# Binding a nonpolar patch ringed by charges on IF-2

How does a small helical protein cover a hydrophobic patch whose rim carries both positive and negative charges? This site on translation initiation factor IF-2 from Nocardioidaceae sets aromatic and aliphatic side chains beside arginines, glutamates and aspartates, which are costly to shield from water without a suitable partner.

Target sequence: MLRDQLSVGSDAELAGHRARSHLHDGRVIAWTGPYDVPVAVDGEVERTVPAALARRFGADGFWERWTRAECVAKLTGRGVVDLVDLMAAEVPGTDVRLSTLRLPGGIVVSVGRLGDAPNS

Starting minibinder, 83 residues: SELEELYEKVKSLPSEEAVKFISSEIKRLVANPTDHNRKMFLHLMSVILEFAKKDKEFVKLMLKSDELTREVFELNVLPALDN

All structures and effects on binding here are computed, so they are plausible estimates and not measurements. Each round edits the reference, meaning the best design so far, beginning with the starting minibinder.

## Round 1: F41V and M45Q

On binder helix 3, Phe41 rests against target Val80 and Val81, while Met45 touches target Val84 and hydrogen-bonds through its backbone to Arg56. If the binder carried F41V and M45Q, would binding get stronger?

No, it is predicted to weaken greatly. The variant has no reliable placement on the target. A smaller side chain and a more polar one probably cover the valines poorly, though their effects cannot be separated.

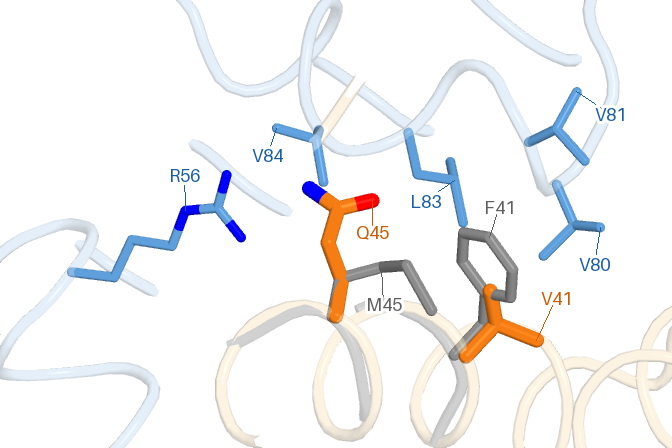
F41V and M45Q laid onto the reference pose near target Arg56, Val80, Val81 and Val84, with old side chains gray, new ones orange and target residues blue. In every panel, a dashed line is a polar contact in that particular model; some don't hold up in repeat predictions, and the text doesn't count them.

## Round 2: L49S and V77L

Binder Leu49, on helix 3, lies against target Arg56, which Val77 on helix 5 only grazes. In what direction, if any, would L49S and V77L move binding?

Sharply downward, by prediction. No dependable pose emerges. Serine may leave the arginine's aliphatic stem uncovered, but the larger residue at 77 could also be responsible.

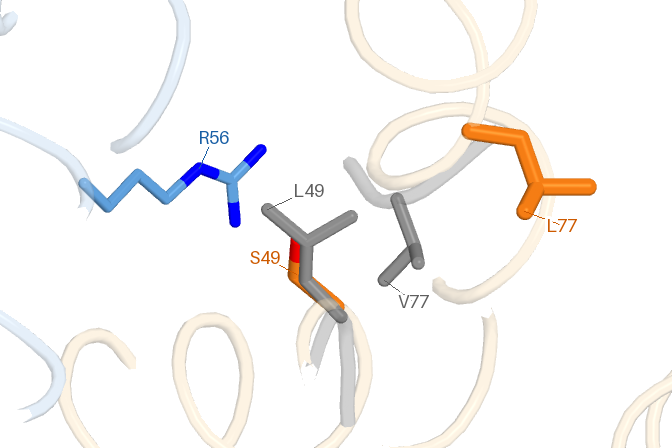
L49S and V77L laid onto the reference pose beside target Arg56.

## Round 3: L49I and E50D

Next to Leu49 and its contact with target Arg56, binder Glu50 touches target Ala52 and forms a salt bridge with Arg55. What's the verdict on L49I with E50D?

Unfavourable, with much weaker predicted binding. The binder's position becomes uncertain. Both edits preserve chemical class, so shape may be the issue: aspartate has less reach, and isoleucine branches nearer the backbone.

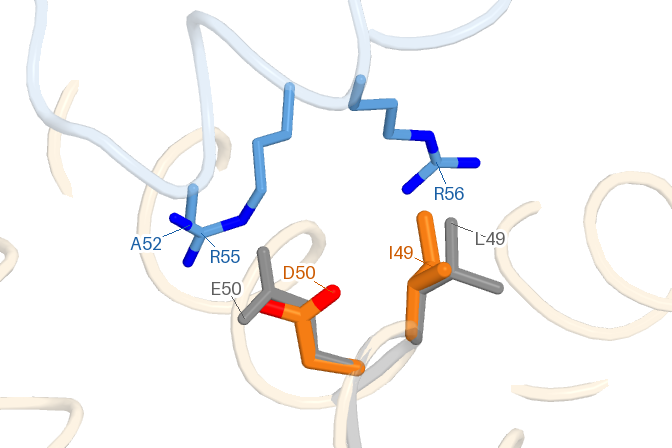
L49I and E50D on the reference pose, with target Ala52, Arg55 and Arg56.

## Round 4: V77E

Binder Val77 makes only glancing contact with target Arg56. Is it true, as a colleague thinks, that the V77E variant binds more poorly than the reference?

Yes, far more poorly in the prediction. Glu77 finds no steady partner and the binder shifts. Its Arg38 and Lys39 lose contact with target Trp66, although its Asp35 gains a salt bridge to target Lys74. A charge at 77 may disturb how helix 5 sits.

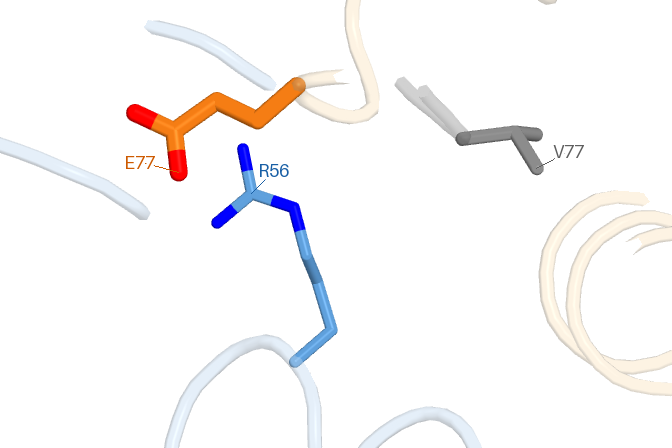
V77E near target Arg56, with the old binder laid onto the new pose.

## Round 5: F41W

Binder Phe41 covers target Val80 and Val81. Could you say whether F41W is a favourable change?

No, it is computed to be strongly unfavourable. There is no trustworthy pose to inspect, but tryptophan keeps the aromatic character, which suggests that its larger ring fits this space badly.

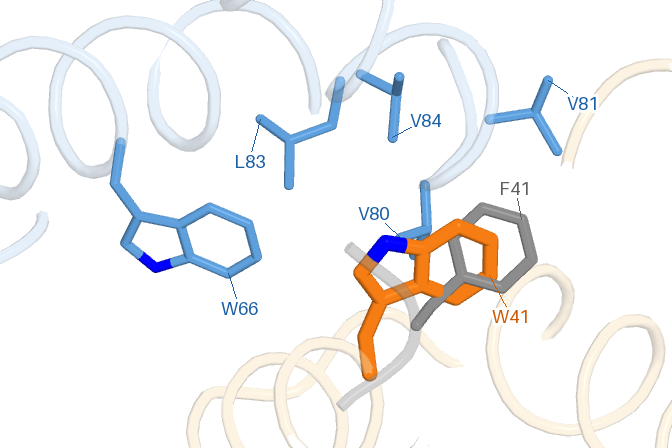
F41W with target Trp66, Val80, Val81, Leu83 and Val84.

## Round 6: R38Y and N76I

Binder Arg38, on helix 3, pairs with target Glu70 and lies along Trp66, Val80 and Leu83. Binder Asn76, on helix 5, touches target Val84 and hydrogen-bonds to Arg56 and the Val81 backbone. Would R38Y and N76I strengthen binding?

No, predicted binding falls steeply instead. The complex has no well-defined arrangement. Tyrosine cannot form the salt bridge and isoleucine has no side-chain amide, so either loss could contribute.

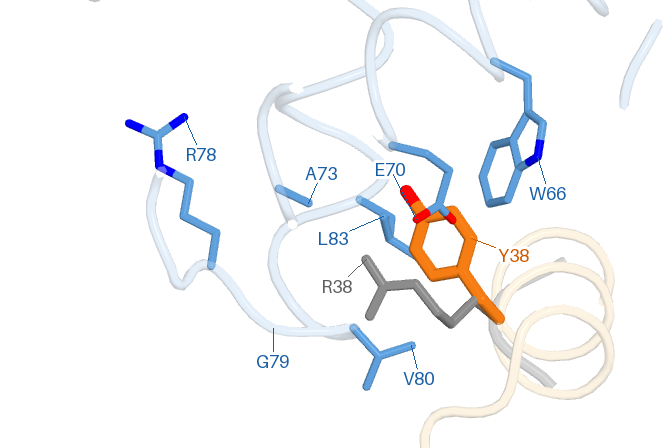
R38Y on the reference pose, among target Trp66, Glu70, Val80 and Leu83.

## Round 7: F41L and L42V

Binder Phe41 meets target Val80 and Val81, and its neighbour Leu42 sits in a pocket of target Leu53, Phe57, Phe62, Trp66, Leu83, Val84 and Met87. Which way, if any, would F41L and L42V move binding?

Far downward, as modelled. The binder cannot be placed with confidence. Both replacements are hydrophobic but smaller, so they probably leave space unfilled.

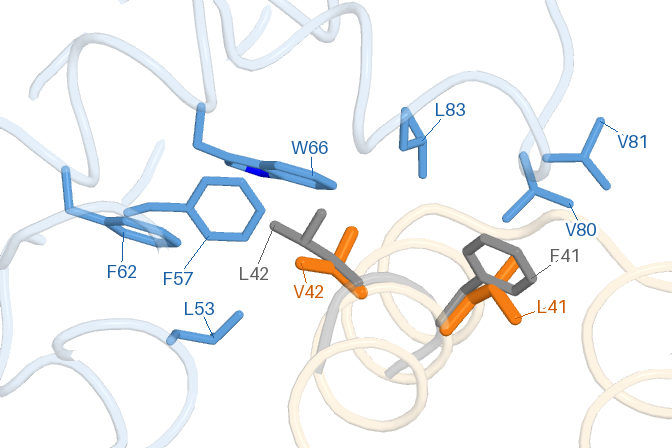
F41L and L42V on the reference pose, with target Leu53, Phe57, Phe62, Trp66, Val80 and Val81.

## Round 8: L29S and D35H

Binder Leu29, on helix 2, brushes target Val80, and binder Asp35, on helix 3, sits near the like charge of target Asp42. What's the verdict on L29S with D35H?

Unfavourable: expected binding is much weaker. No reliable pose results, and the old contacts do not explain why. Serine might undermine the binder's own packing, outweighing any relief from repulsion.

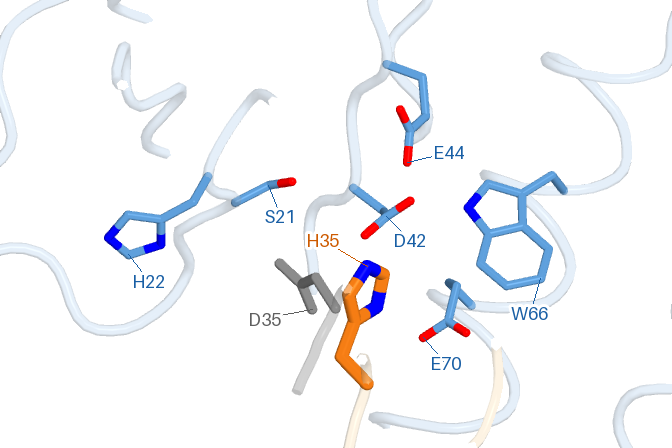
D35H with target His22, Asp42, Glu44 and Glu70.

## Round 9: A80D

The reference is still the starting design, whose Ala80 on helix 5 scarcely reaches target Arg56. Is a colleague right that the A80D variant binds more poorly?

No, it is predicted to bind more strongly. Asp80 forms a salt bridge with target Arg56, which plausibly helps secure helix 5 in this version of the binder. A80D is carried forward.

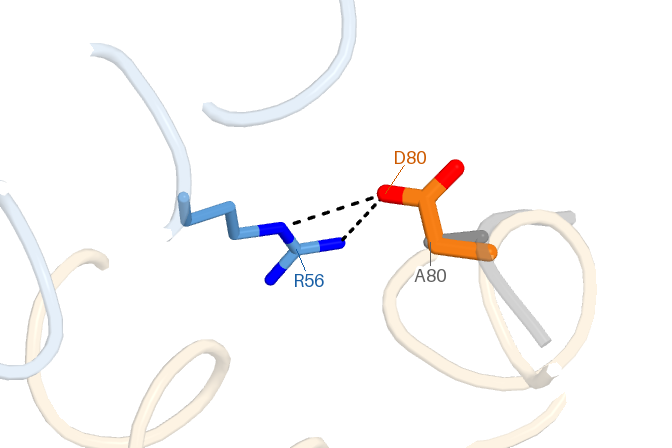
A80D beside target Arg56.

## Round 10: L3E and L75A

Binder Leu3, on helix 1, leans on target Pro50, while Leu75 on helix 5 skims target Val81. May I ask whether L3E with L75A is a favourable change?

Yes, the prediction is favourable. Glu3 keeps the proline contact, and Ala75 lightly touches target Asp85. Glutamate may suit a region flanked by target Arg47 and Arg55, but neither edit can be credited alone. Both enter the reference.

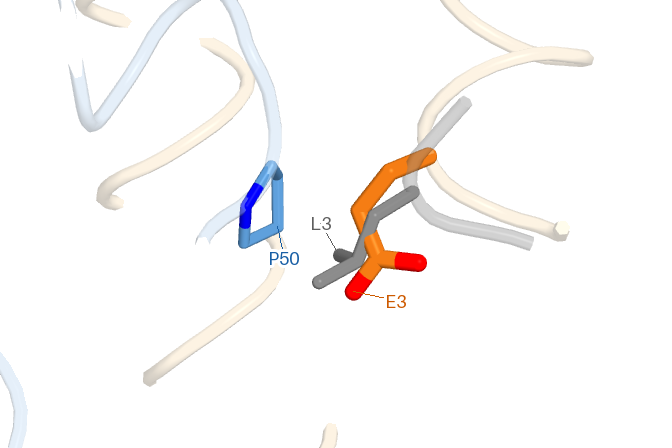
L3E beside target Pro50.

## Round 11: A75R

Binder Ala75 just reaches target Asp85. If the binder carried A75R, would its binding get stronger?

Yes, it is expected to get stronger. Arg75 lies against target Asp82 and forms salt bridges with both Asp82 and Asp85. A long, positive side chain appears to suit this acidic stretch of the rim, and A75R is kept.

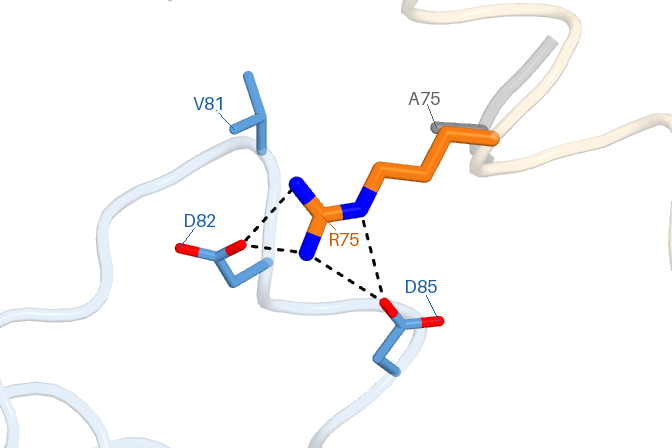
A75R with target Val81, Asp82 and Asp85.

## Round 12: N76I

In the current reference, Asn76 touches target Val84 and hydrogen-bonds through its backbone to target Arg56. In what direction, if any, would N76I alone move binding?

Downward, in the prediction. Ile76 keeps both contacts, so they do not explain the decline. Elsewhere, binder Val30 and Pro33 come away from target Val80, suggesting that the branched side chain alters how the binder is seated.

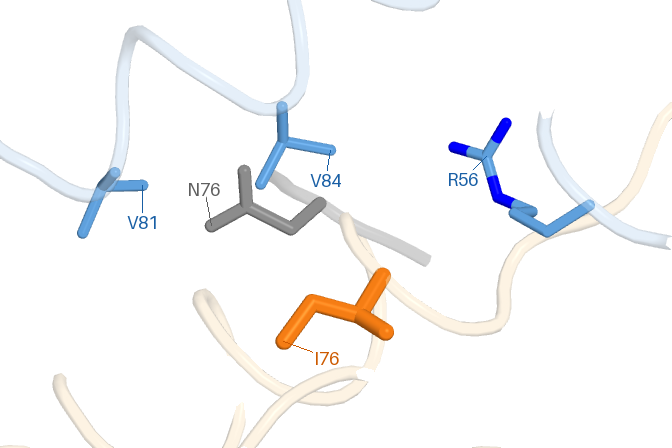
N76I with target Arg56, Val81 and Val84.

## Round 13: V30I

Binder Val30, on helix 2, rests on target Val80. What's the verdict on V30I?

Neutral, with predicted binding essentially unchanged. Ile30 reaches target Val81 as well as Val80, but the added contact seems to be worth little. The reference keeps valine.

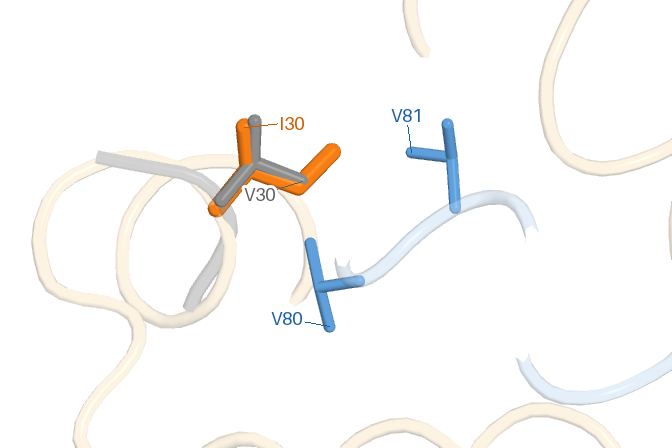
V30I with target Val80 and Val81.

## Round 14: V30M and N76Y

Binder Val30 contacts target Val80, and binder Asn76 contacts target Arg56 and Val84. Does the variant with V30M and N76Y bind more poorly, as a colleague supposes?

Yes, modelled binding is far weaker. Tyr76 adds packing and a hydrogen bond with target Val81, but Met30 only grazes target Val80 and Val81, and binder Leu42 loses target Phe62. The larger residues may lever the binder out of its close fit, with neither singled out.

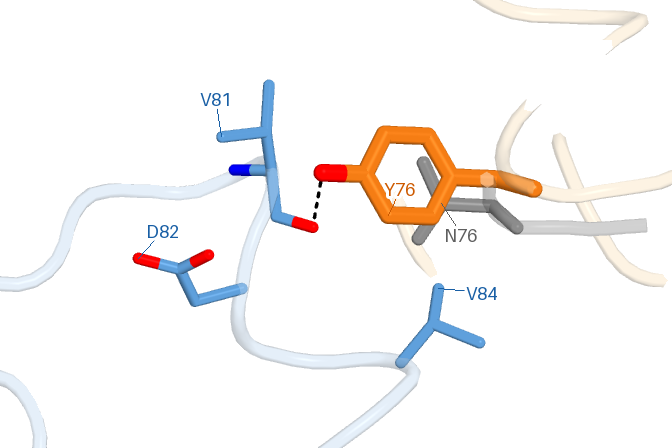
N76Y with target Val81, Asp82 and Val84.

## Round 15: D80A

Binder Asp80 holds a salt bridge to target Arg56. Could you say whether D80A, a return to alanine, is favourable?

It is predicted to be neither favourable nor harmful. The bridge disappears, while binder Ser46 gains contact with target Leu53. The bridge may matter less than in round 9 now that binder Arg75 also ties helix 5 to the target. Asp80 stays in the reference.

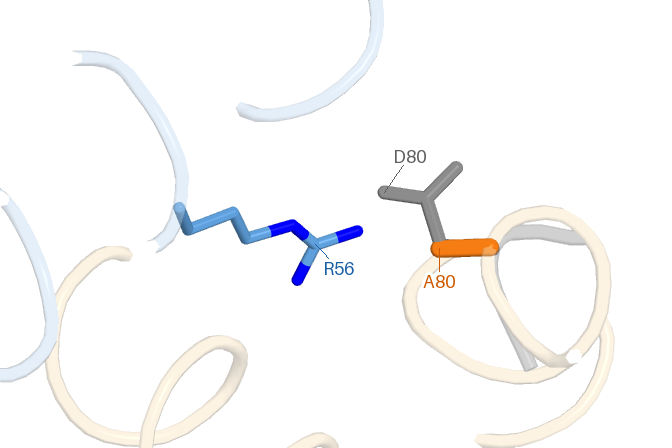
D80A beside target Arg56.

## Round 16: Y7F

Binder Tyr7, on helix 1, has marginal contact with target Arg55. Would Y7F make binding stronger?

No, computed binding stays about the same. Phe7 touches the arginine just as lightly, so the hydroxyl probably contributes little. Tyr7 is retained.

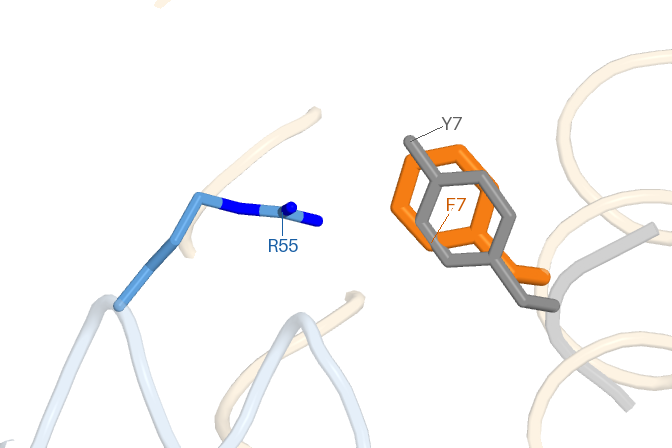
Y7F beside target Arg55.

## Round 17: L42S

Binder Leu42 fills the target's hydrophobic pocket, which is lined in part by Phe57, Phe62 and Trp66. Which way, if any, would L42S move binding?

Steeply downward, by prediction. Ser42 touches only target Trp66, and binder Met45 loses its backbone hydrogen bond to target Arg56. A small polar residue presumably leaves the pocket mostly empty, consistent with the paired edit that put valine here.

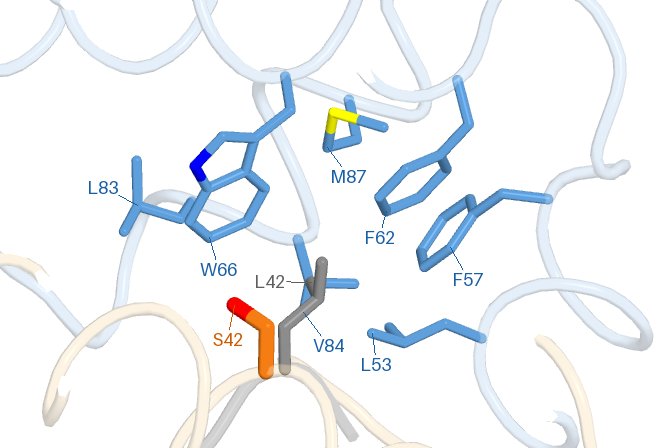
L42S among target Leu53, Phe57, Phe62, Trp66, Leu83, Val84 and Met87.

## Round 18: E3R

Binder Glu3 sits against target Pro50. What's the verdict on E3R?

Unfavourable, with far weaker predicted binding. No convincing pose remains. Repulsion from target Arg47 and Arg55 is a possible cause, and would fit the acceptance of both leucine and glutamate here.

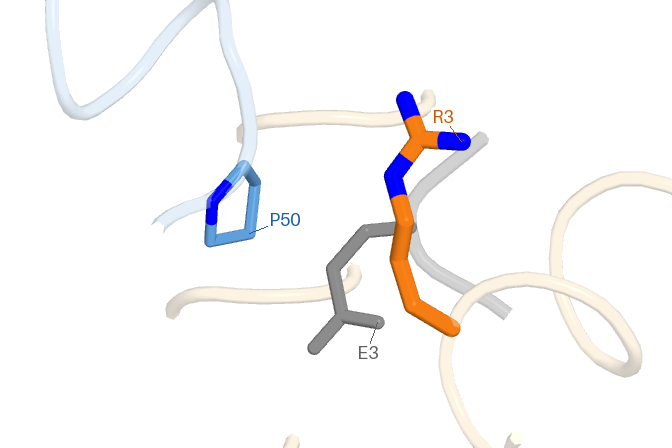
E3R beside target Pro50.

## Round 19: R38W

Binder Arg38 runs along target Trp66, Val80 and Leu83 and pairs with Glu70. Would you agree with a colleague that the R38W variant binds more poorly?

Yes, it is predicted to bind much more poorly. Trp38 touches all those target residues, plus Ala73 and Gly79, but the salt bridge is gone and binder Asp35 now lies near target Asp42 and Glu70. As tyrosine also suggested, aromatic bulk seems a poor substitute for positive charge among these acids.

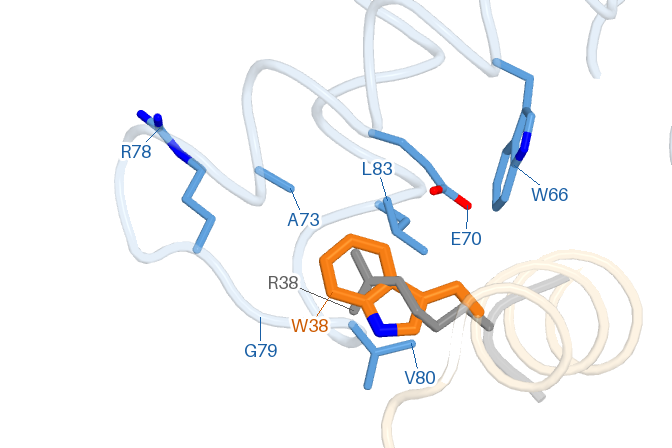
R38W among target Trp66, Glu70, Ala73, Gly79, Val80 and Leu83.

## Which design ranks highest?

The reference from round 11 does. It differs from the start by L3E, L75R and A80D, and is predicted to bind far better, with a confidently modelled interface.

Final sequence: SEEEELYEKVKSLPSEEAVKFISSEIKRLVANPTDHNRKMFLHLMSVILEFAKKDKEFVKLMLKSDELTREVFERNVLPDLDN

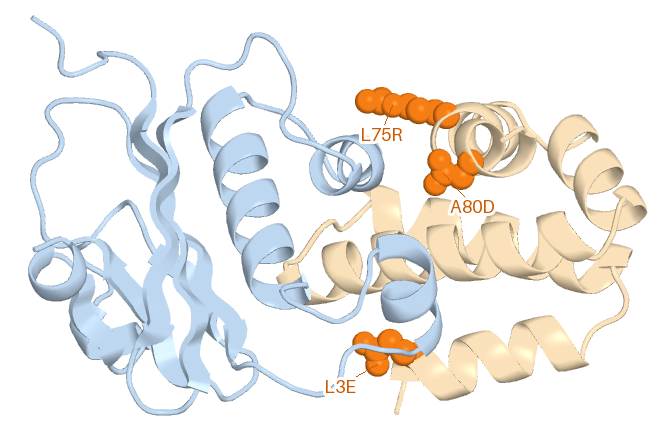
The final complex, with the target pale blue, the binder pale orange and the side chains changed by L3E, L75R and A80D as orange spheres.

## What does this target want from a binder?

The predictions favour closely fitted hydrophobic side chains on binder helix 3, with Leu42 in the pocket and Phe41 over target Val80 and Val81. Around them they favour complementary charges: binder Arg38 against target Glu70, and binder Arg75 against target Asp82 and Asp85. Binder Asp80 opposite target Arg56 helps in one setting and is dispensable in another. Glutamate suits binder position 3, though its benefit is seen only in a paired edit.

The predictions also support keeping binder Leu29, Asp35, Met45, Leu49 and Glu50, again on paired evidence, while isoleucine at 30 and phenylalanine at 7 are tolerated. They argue against shrinking binder residue 42, resizing 41, or placing an aromatic at 38, a bulkier hydrophobic residue at 76, glutamate at 77 or arginine at 3. Fit at the centre and matched charge at the rim appear to matter more than extra contact.